Redesigning a nanobody against archaeal ribosomal protein uL23

The surface considered here belongs to uL23, a protein of the large ribosomal subunit from Archaea. It brings together strand residues near the start of the chain, the end of a helix, and the final helix with its short tail. Much of it is hydrophobic, with basic side chains and exposed backbone groups alongside. The binder that covers it is a nanobody.

Target sequence: MSSESQVLLYPIHTEKAINYIEKYNTLIFAVSRTATKQQIREEFERKFGAKVEKVRTLITMRGEKRALIKLSPESSAEEIATRLGLL

Starting nanobody: DVQLQASGGGSVQAGGSLRLSCVASQNISTFNSVGWYRQVPGSQRERVALIVFGQIFYAGSVEGRFTISRDNAKNSIYLQMNNLKPEDSAVYYCRAGSLTIYWGQGTQVTVSS

Residues are numbered sequentially along each chain, with no antibody numbering scheme. All structures and changes in binding described here are computational predictions, not measurements.

In the starting design, binder F53 in CDR2 lies among target L9, Y10, P11, F29, K47, F48 and L84, with binder V52, Q55 and F57 covering adjoining surface. Binder S33, R47 and R95 form hydrogen bonds to the backbone of target L84, G85 and R83, respectively. Each mutant is made from the best design so far and compared with it, and every mutation is in the binder.

The first mutant, F57→L in CDR2, is expected to be a stronger binder. The phenylalanine touches target H13 and L86, whereas leucine touches only H13. A lost contact does not explain a gain, though a smaller hydrophobic side chain may sit more comfortably here. L57 is carried forward.

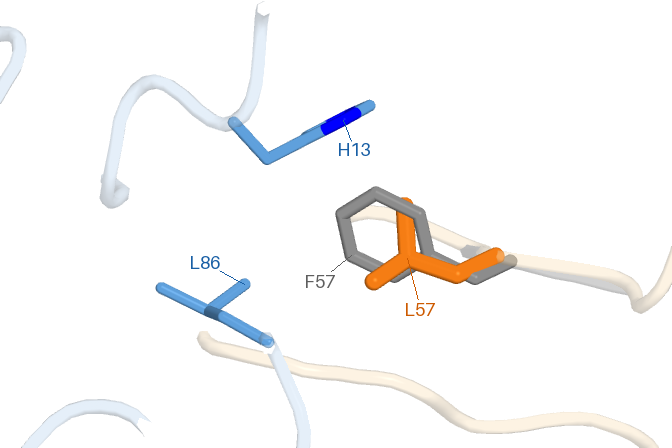
F57→L beside target H13 and L86, with the old side chain in gray, the new one in orange and target residues in blue. In every panel, a dashed line is a polar contact in that particular model; some don't hold up in repeat predictions, and the text doesn't count them.

With L57→T, predicted affinity decreases. Threonine still reaches target H13, but it is shorter and more polar than leucine, and probably covers the histidine ring less well. Leucine stays.

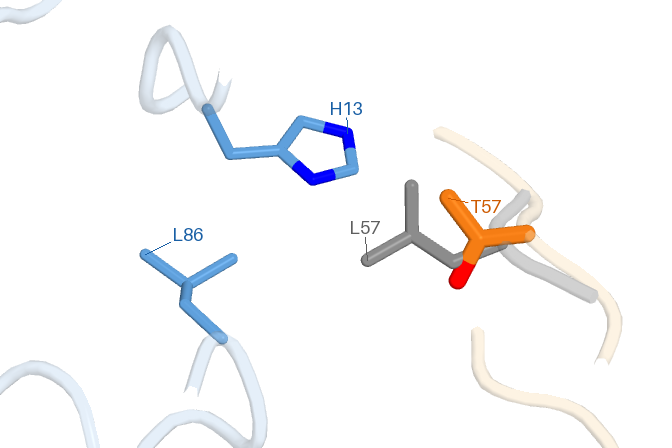
L57→T near target H13 and L86.

The combination F53→R + Q55→K + I101→V ranks far lower and is discarded. No reliable binding arrangement emerges. Binder F53 had occupied the hydrophobic patch, Q55 had rested on target Y10, and I101 in CDR3 had lain against target R83. Placing positive charge on a largely nonpolar surface near target K47 is a plausible cause, but the three mutations cannot be judged separately.

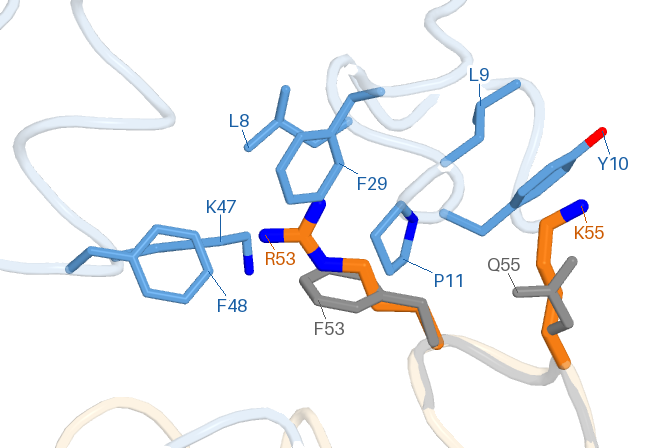
F53→R + Q55→K overlaid on the earlier pose, with target Y10, P11, F29, K47 and F48.

L50→Y is predicted to weaken binding greatly. This CDR2 leucine rests against target G85, and the tyrosine mutant has no dependable placement on the target. Glycine lets a partner come right up to the backbone, which may leave too little room for an aromatic ring. L50 is retained.

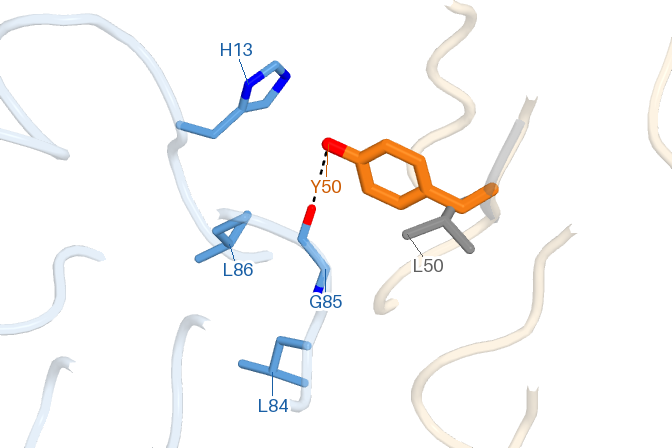
L50→Y near target H13, L84, G85 and L86.

Predicted affinity falls sharply for S33→L + F53→Y + I101→F, and the complex cannot be placed with confidence. Leucine lacks the hydroxyl of binder S33, the CDR1 residue that bonds to the backbone of target L84. The other mutations add a polar group at the hydrophobic patch and bulk beside target R83. Any of these could contribute, and none is kept.

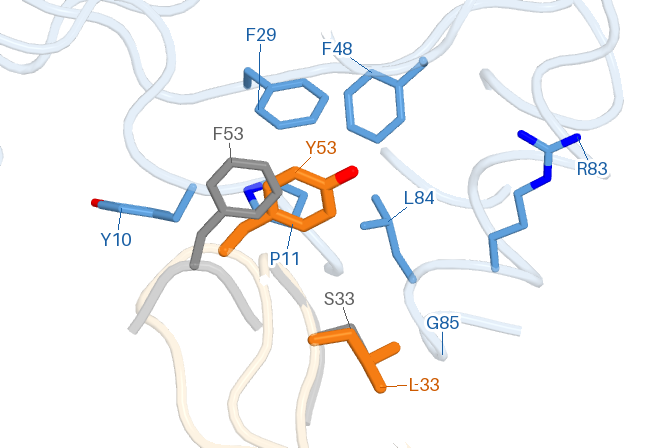
S33→L + F53→Y overlaid on the earlier pose, with target Y10, P11, F29, R83 and L84.

On its own, F53→Y ranks lower. Tyrosine keeps contact with target Y10, P11 and L84 but loses L9, F29, K47 and F48. Its hydroxyl seems poorly suited to the patch and may displace the ring. F53 stays. This loss is smaller than that of the preceding mutant, suggesting that the mutations at 33 or 101 added to the damage there.

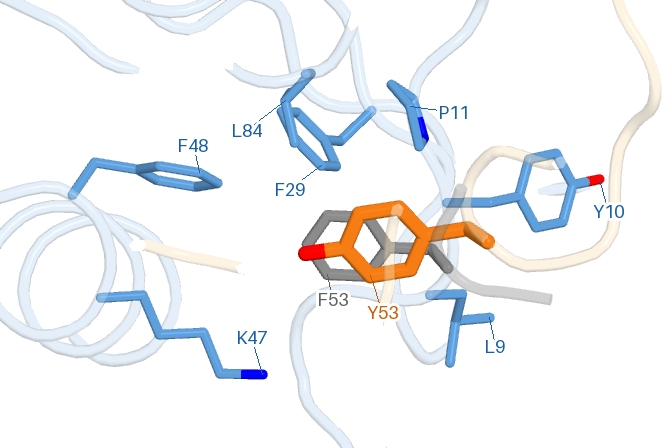
F53→Y among target L9, Y10, P11, F29, K47, F48 and L84.

F53→M is predicted to strengthen binding. Methionine keeps target Y10, P11, F29 and K47, gives up L9, F48 and L84, and newly reaches L8. Its long, flexible, nonpolar chain may follow this surface better than a rigid ring does. The mutant becomes the best design so far.

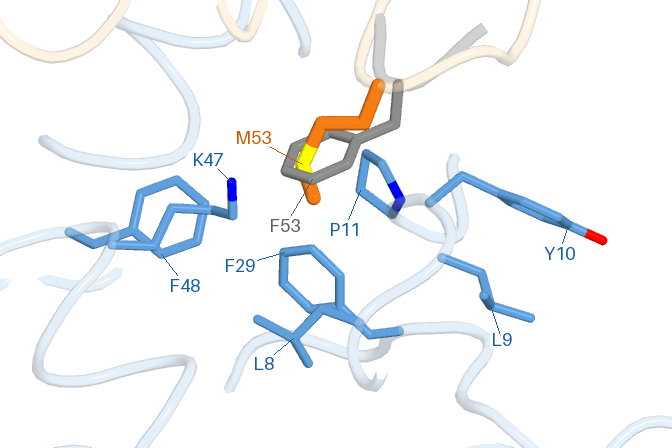
F53→M among target L8, Y10, P11, F29 and K47.

The mutant L57→N is expected to be a weaker binder. Asparagine is close to leucine in size, yet it makes no lasting contact with the target, where leucine lay against H13. Together with the threonine result, this suggests that the position benefits from nonpolar surface. L57 remains.

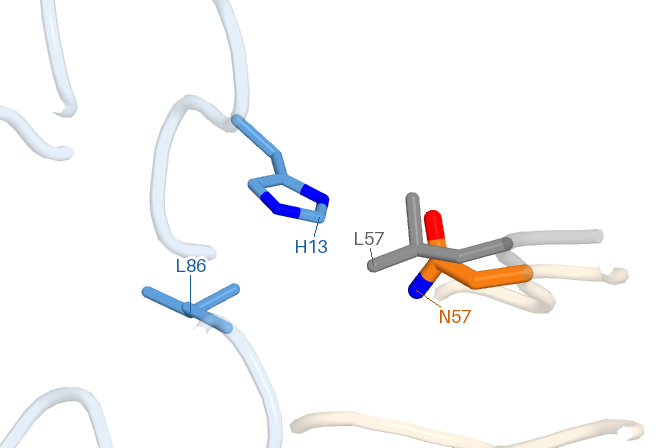
L57→N near target H13 and L86.

L99→I in CDR3 ranks far lower. The leucine touches target F48, and its backbone forms a hydrogen bond with target R83; with isoleucine, no trustworthy complex is obtained. Branching next to the backbone might disturb the loop, although the contacts alone do not explain so large an effect. The mutation is dropped.

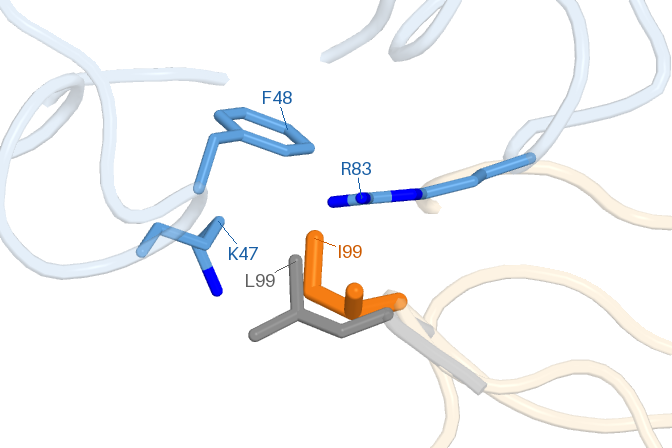
L99→I overlaid on the earlier pose, with target K47, F48 and R83.

Predicted affinity increases with N32→Y in CDR1. Asparagine touches only target K47. Tyrosine lies against K47, F48 and L84 and forms a hydrogen bond to the K47 backbone, while neighboring binder S33 gains a bond to the backbone of target R83. A ring that covers hydrophobic surface and also offers a polar tip appears to suit this spot, and Y32 is carried forward.

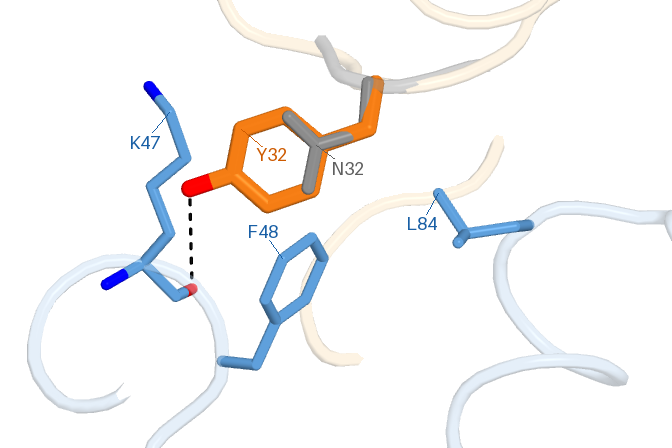
N32→Y beside target K47, F48 and L84.

T100→S leaves predicted affinity essentially unchanged. Both residues only graze target R83, so the methyl group removed from this CDR3 position probably does little at the interface. The best design so far keeps T100.

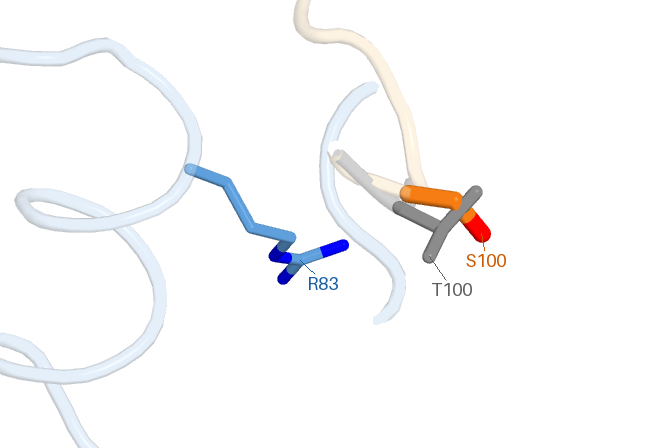
T100→S near target R83.

R95→E is expected to be a much weaker binder. This CDR3 arginine forms hydrogen bonds to the backbone of target T82 and R83, and the glutamate mutant finds no convincing pose. The carboxyl end of a helix exposes carbonyl oxygens, which welcome a positively charged donor. Glutamate is shorter, cannot donate these bonds and would probably be repelled. R95 is retained.

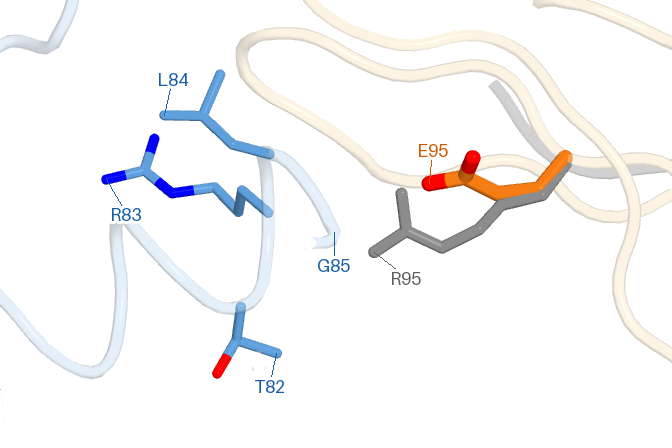
R95→E overlaid on the earlier pose, with target T82, R83, L84 and G85.

The mutant Y32→N + Q55→M + L99→D ranks higher. The restored asparagine touches only target L84, giving up the tyrosine's interactions with K47 and F48. Binder S33 also loses its bond to target R83, and binder M53 leaves target Y10. Methionine at 55, however, covers target Y10, P11 and H13, where glutamine reached only Y10. Aspartate at 99 loses the leucine's contact with F48 and its backbone bond, and merely brushes target K47 and R83.

Wider hydrophobic coverage by M55 and a negative charge near those basic residues are both plausible benefits, but neither is tested alone. All three mutations are carried forward, so a mutation that helped earlier, the tyrosine at 32, proves dispensable in this combination.

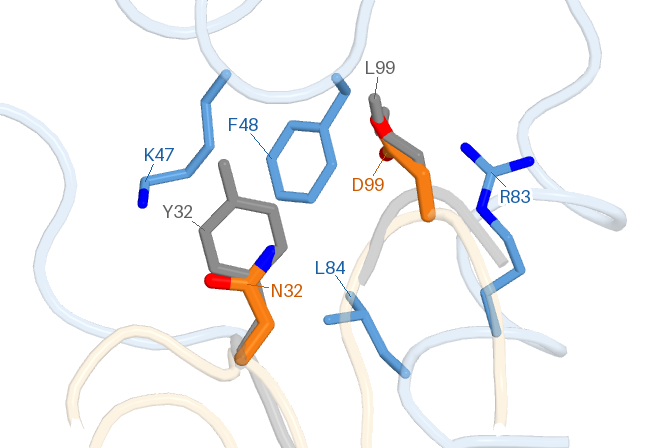
Y32→N + L99→D near target K47, F48, R83 and L84.

With S33→N, predicted affinity decreases steeply. Serine fits against target L84 and bonds to its backbone, while the asparagine mutant cannot be positioned reliably. Asparagine can also donate hydrogen bonds, so the likely difficulty is its size or geometry in a tight space. S33 stays.

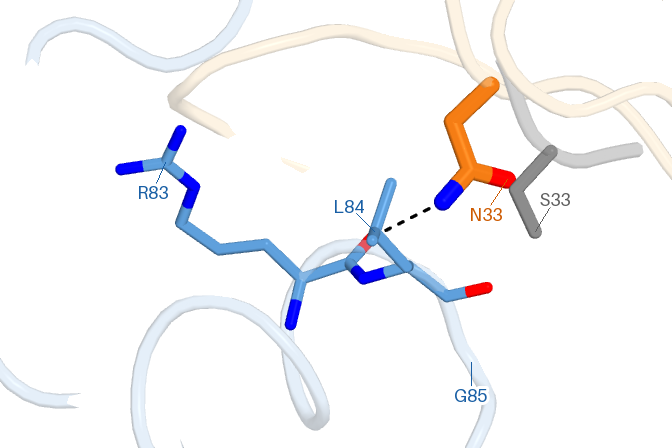
S33→N near target R83, L84 and G85.

N32→Q + M55→K + D99→E is predicted to weaken binding substantially. The nanobody adopts a different pose. Residue 32 exchanges its contact with target L84 for a hydrogen bond to R83, residue 55 leaves target Y10, P11 and H13 for T82, and E99 only skims target K47, G49 and R83. Lysine may be a poor substitute on the surface that methionine covered, but the shift cannot be assigned to one mutation. The mutant is set aside.

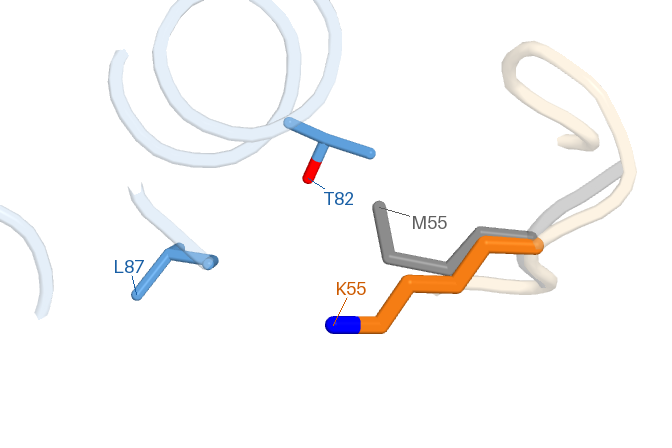
M55→K near target T82 and L87, with the previous binder overlaid on the new pose.

N32→Y + S33→L + S98→E ranks much lower and is not kept. No credible complex is found. Binder N32 and S33 had both touched target L84, whereas S98 in CDR3 had scarcely reached target R83. Tyrosine at 32 was favorable in an earlier background, and every replacement of S33 has accompanied a large loss. The leucine is therefore the leading suspect, though it is not isolated here.

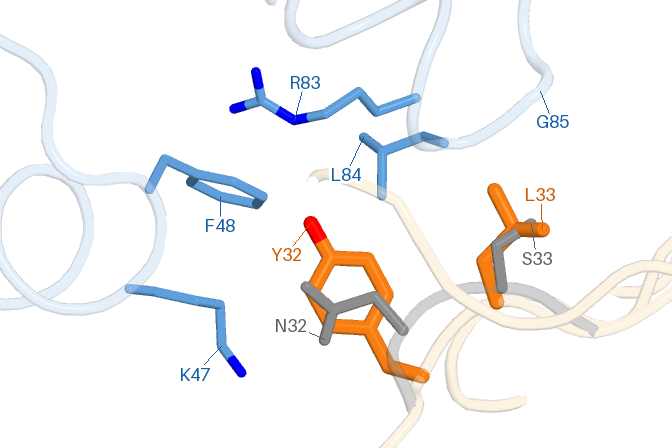
N32→Y + S33→L overlaid on the earlier pose, with target K47, F48, R83, L84 and G85.

M53→V is expected to be a far weaker binder. Methionine reaches target P11, F29 and K47, but valine touches only Y10 and P11. Binder N32 shifts from target L84 to K47 and F48, bonding to the K47 backbone, and binder R47 loses a bond to the backbone of target L86. Valine is hydrophobic but apparently too short to fill the patch, so M53 is retained.

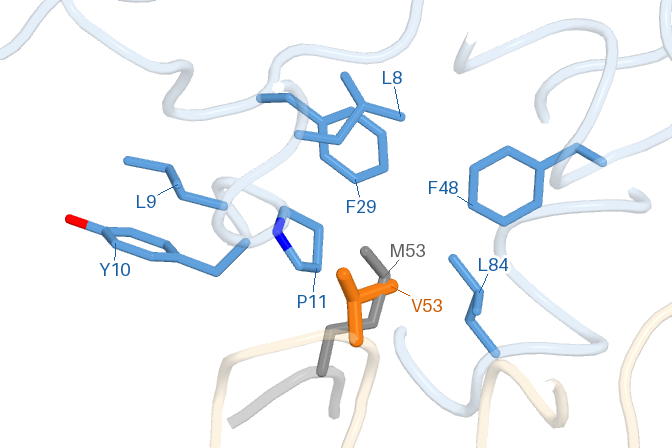
M53→V near target Y10, P11, F29, F48 and L84.

The best design overall is the one obtained with Y32→N + Q55→M + L99→D. Relative to the starting nanobody it carries F53→M + Q55→M + F57→L + L99→D. It ranks far higher than the start, and its interface is predicted with confidence.

Final nanobody: DVQLQASGGGSVQAGGSLRLSCVASQNISTFNSVGWYRQVPGSQRERVALIVMGMILYAGSVEGRFTISRDNAKNSIYLQMNNLKPEDSAVYYCRAGSDTIYWGQGTQVTVSS

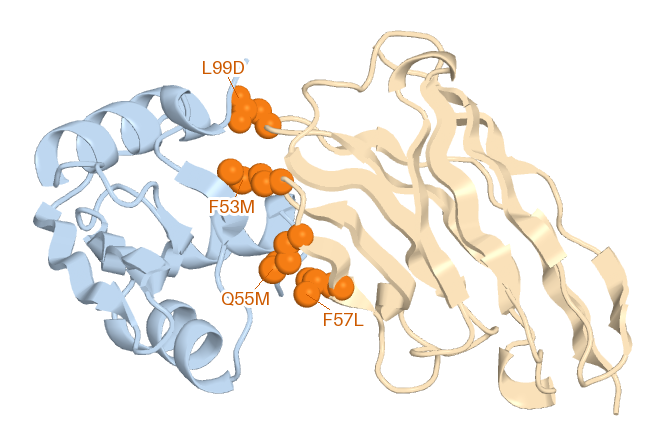
The final complex, with the target in pale blue, the binder in pale orange and side chains that differ from the start as orange spheres.

For this target, the predictions favor nonpolar, adaptable side chains in CDR2. Binder position 53 does best with methionine, which reaches target P11, F29 and K47, and position 57 with leucine against target H13. Methionine at 55 covers target Y10, P11 and H13, although its support, like that of aspartate at 99, comes only from a combined mutant. Position 32 can use tyrosine but does not require it, and position 100 accepts serine or threonine.

The predictions also favor preserving the grip on the target's last helix and tail: a small serine at binder 33 for the backbone of target L84, arginine at 95 for the backbone of T82 and R83, and leucine at 50 against G85. Binder R47, in the framework, bonds to the backbone of target G85 and L86, while V52 and I101 add packing, but none of these three is tested alone. The changes to avoid are larger residues at 33 or 50, an acid at 95, tyrosine or valine at 53, small polar residues at 57 and isoleucine at 99. Positive charge at 53 or 55 is also suspect, having appeared only in combinations that rank far lower.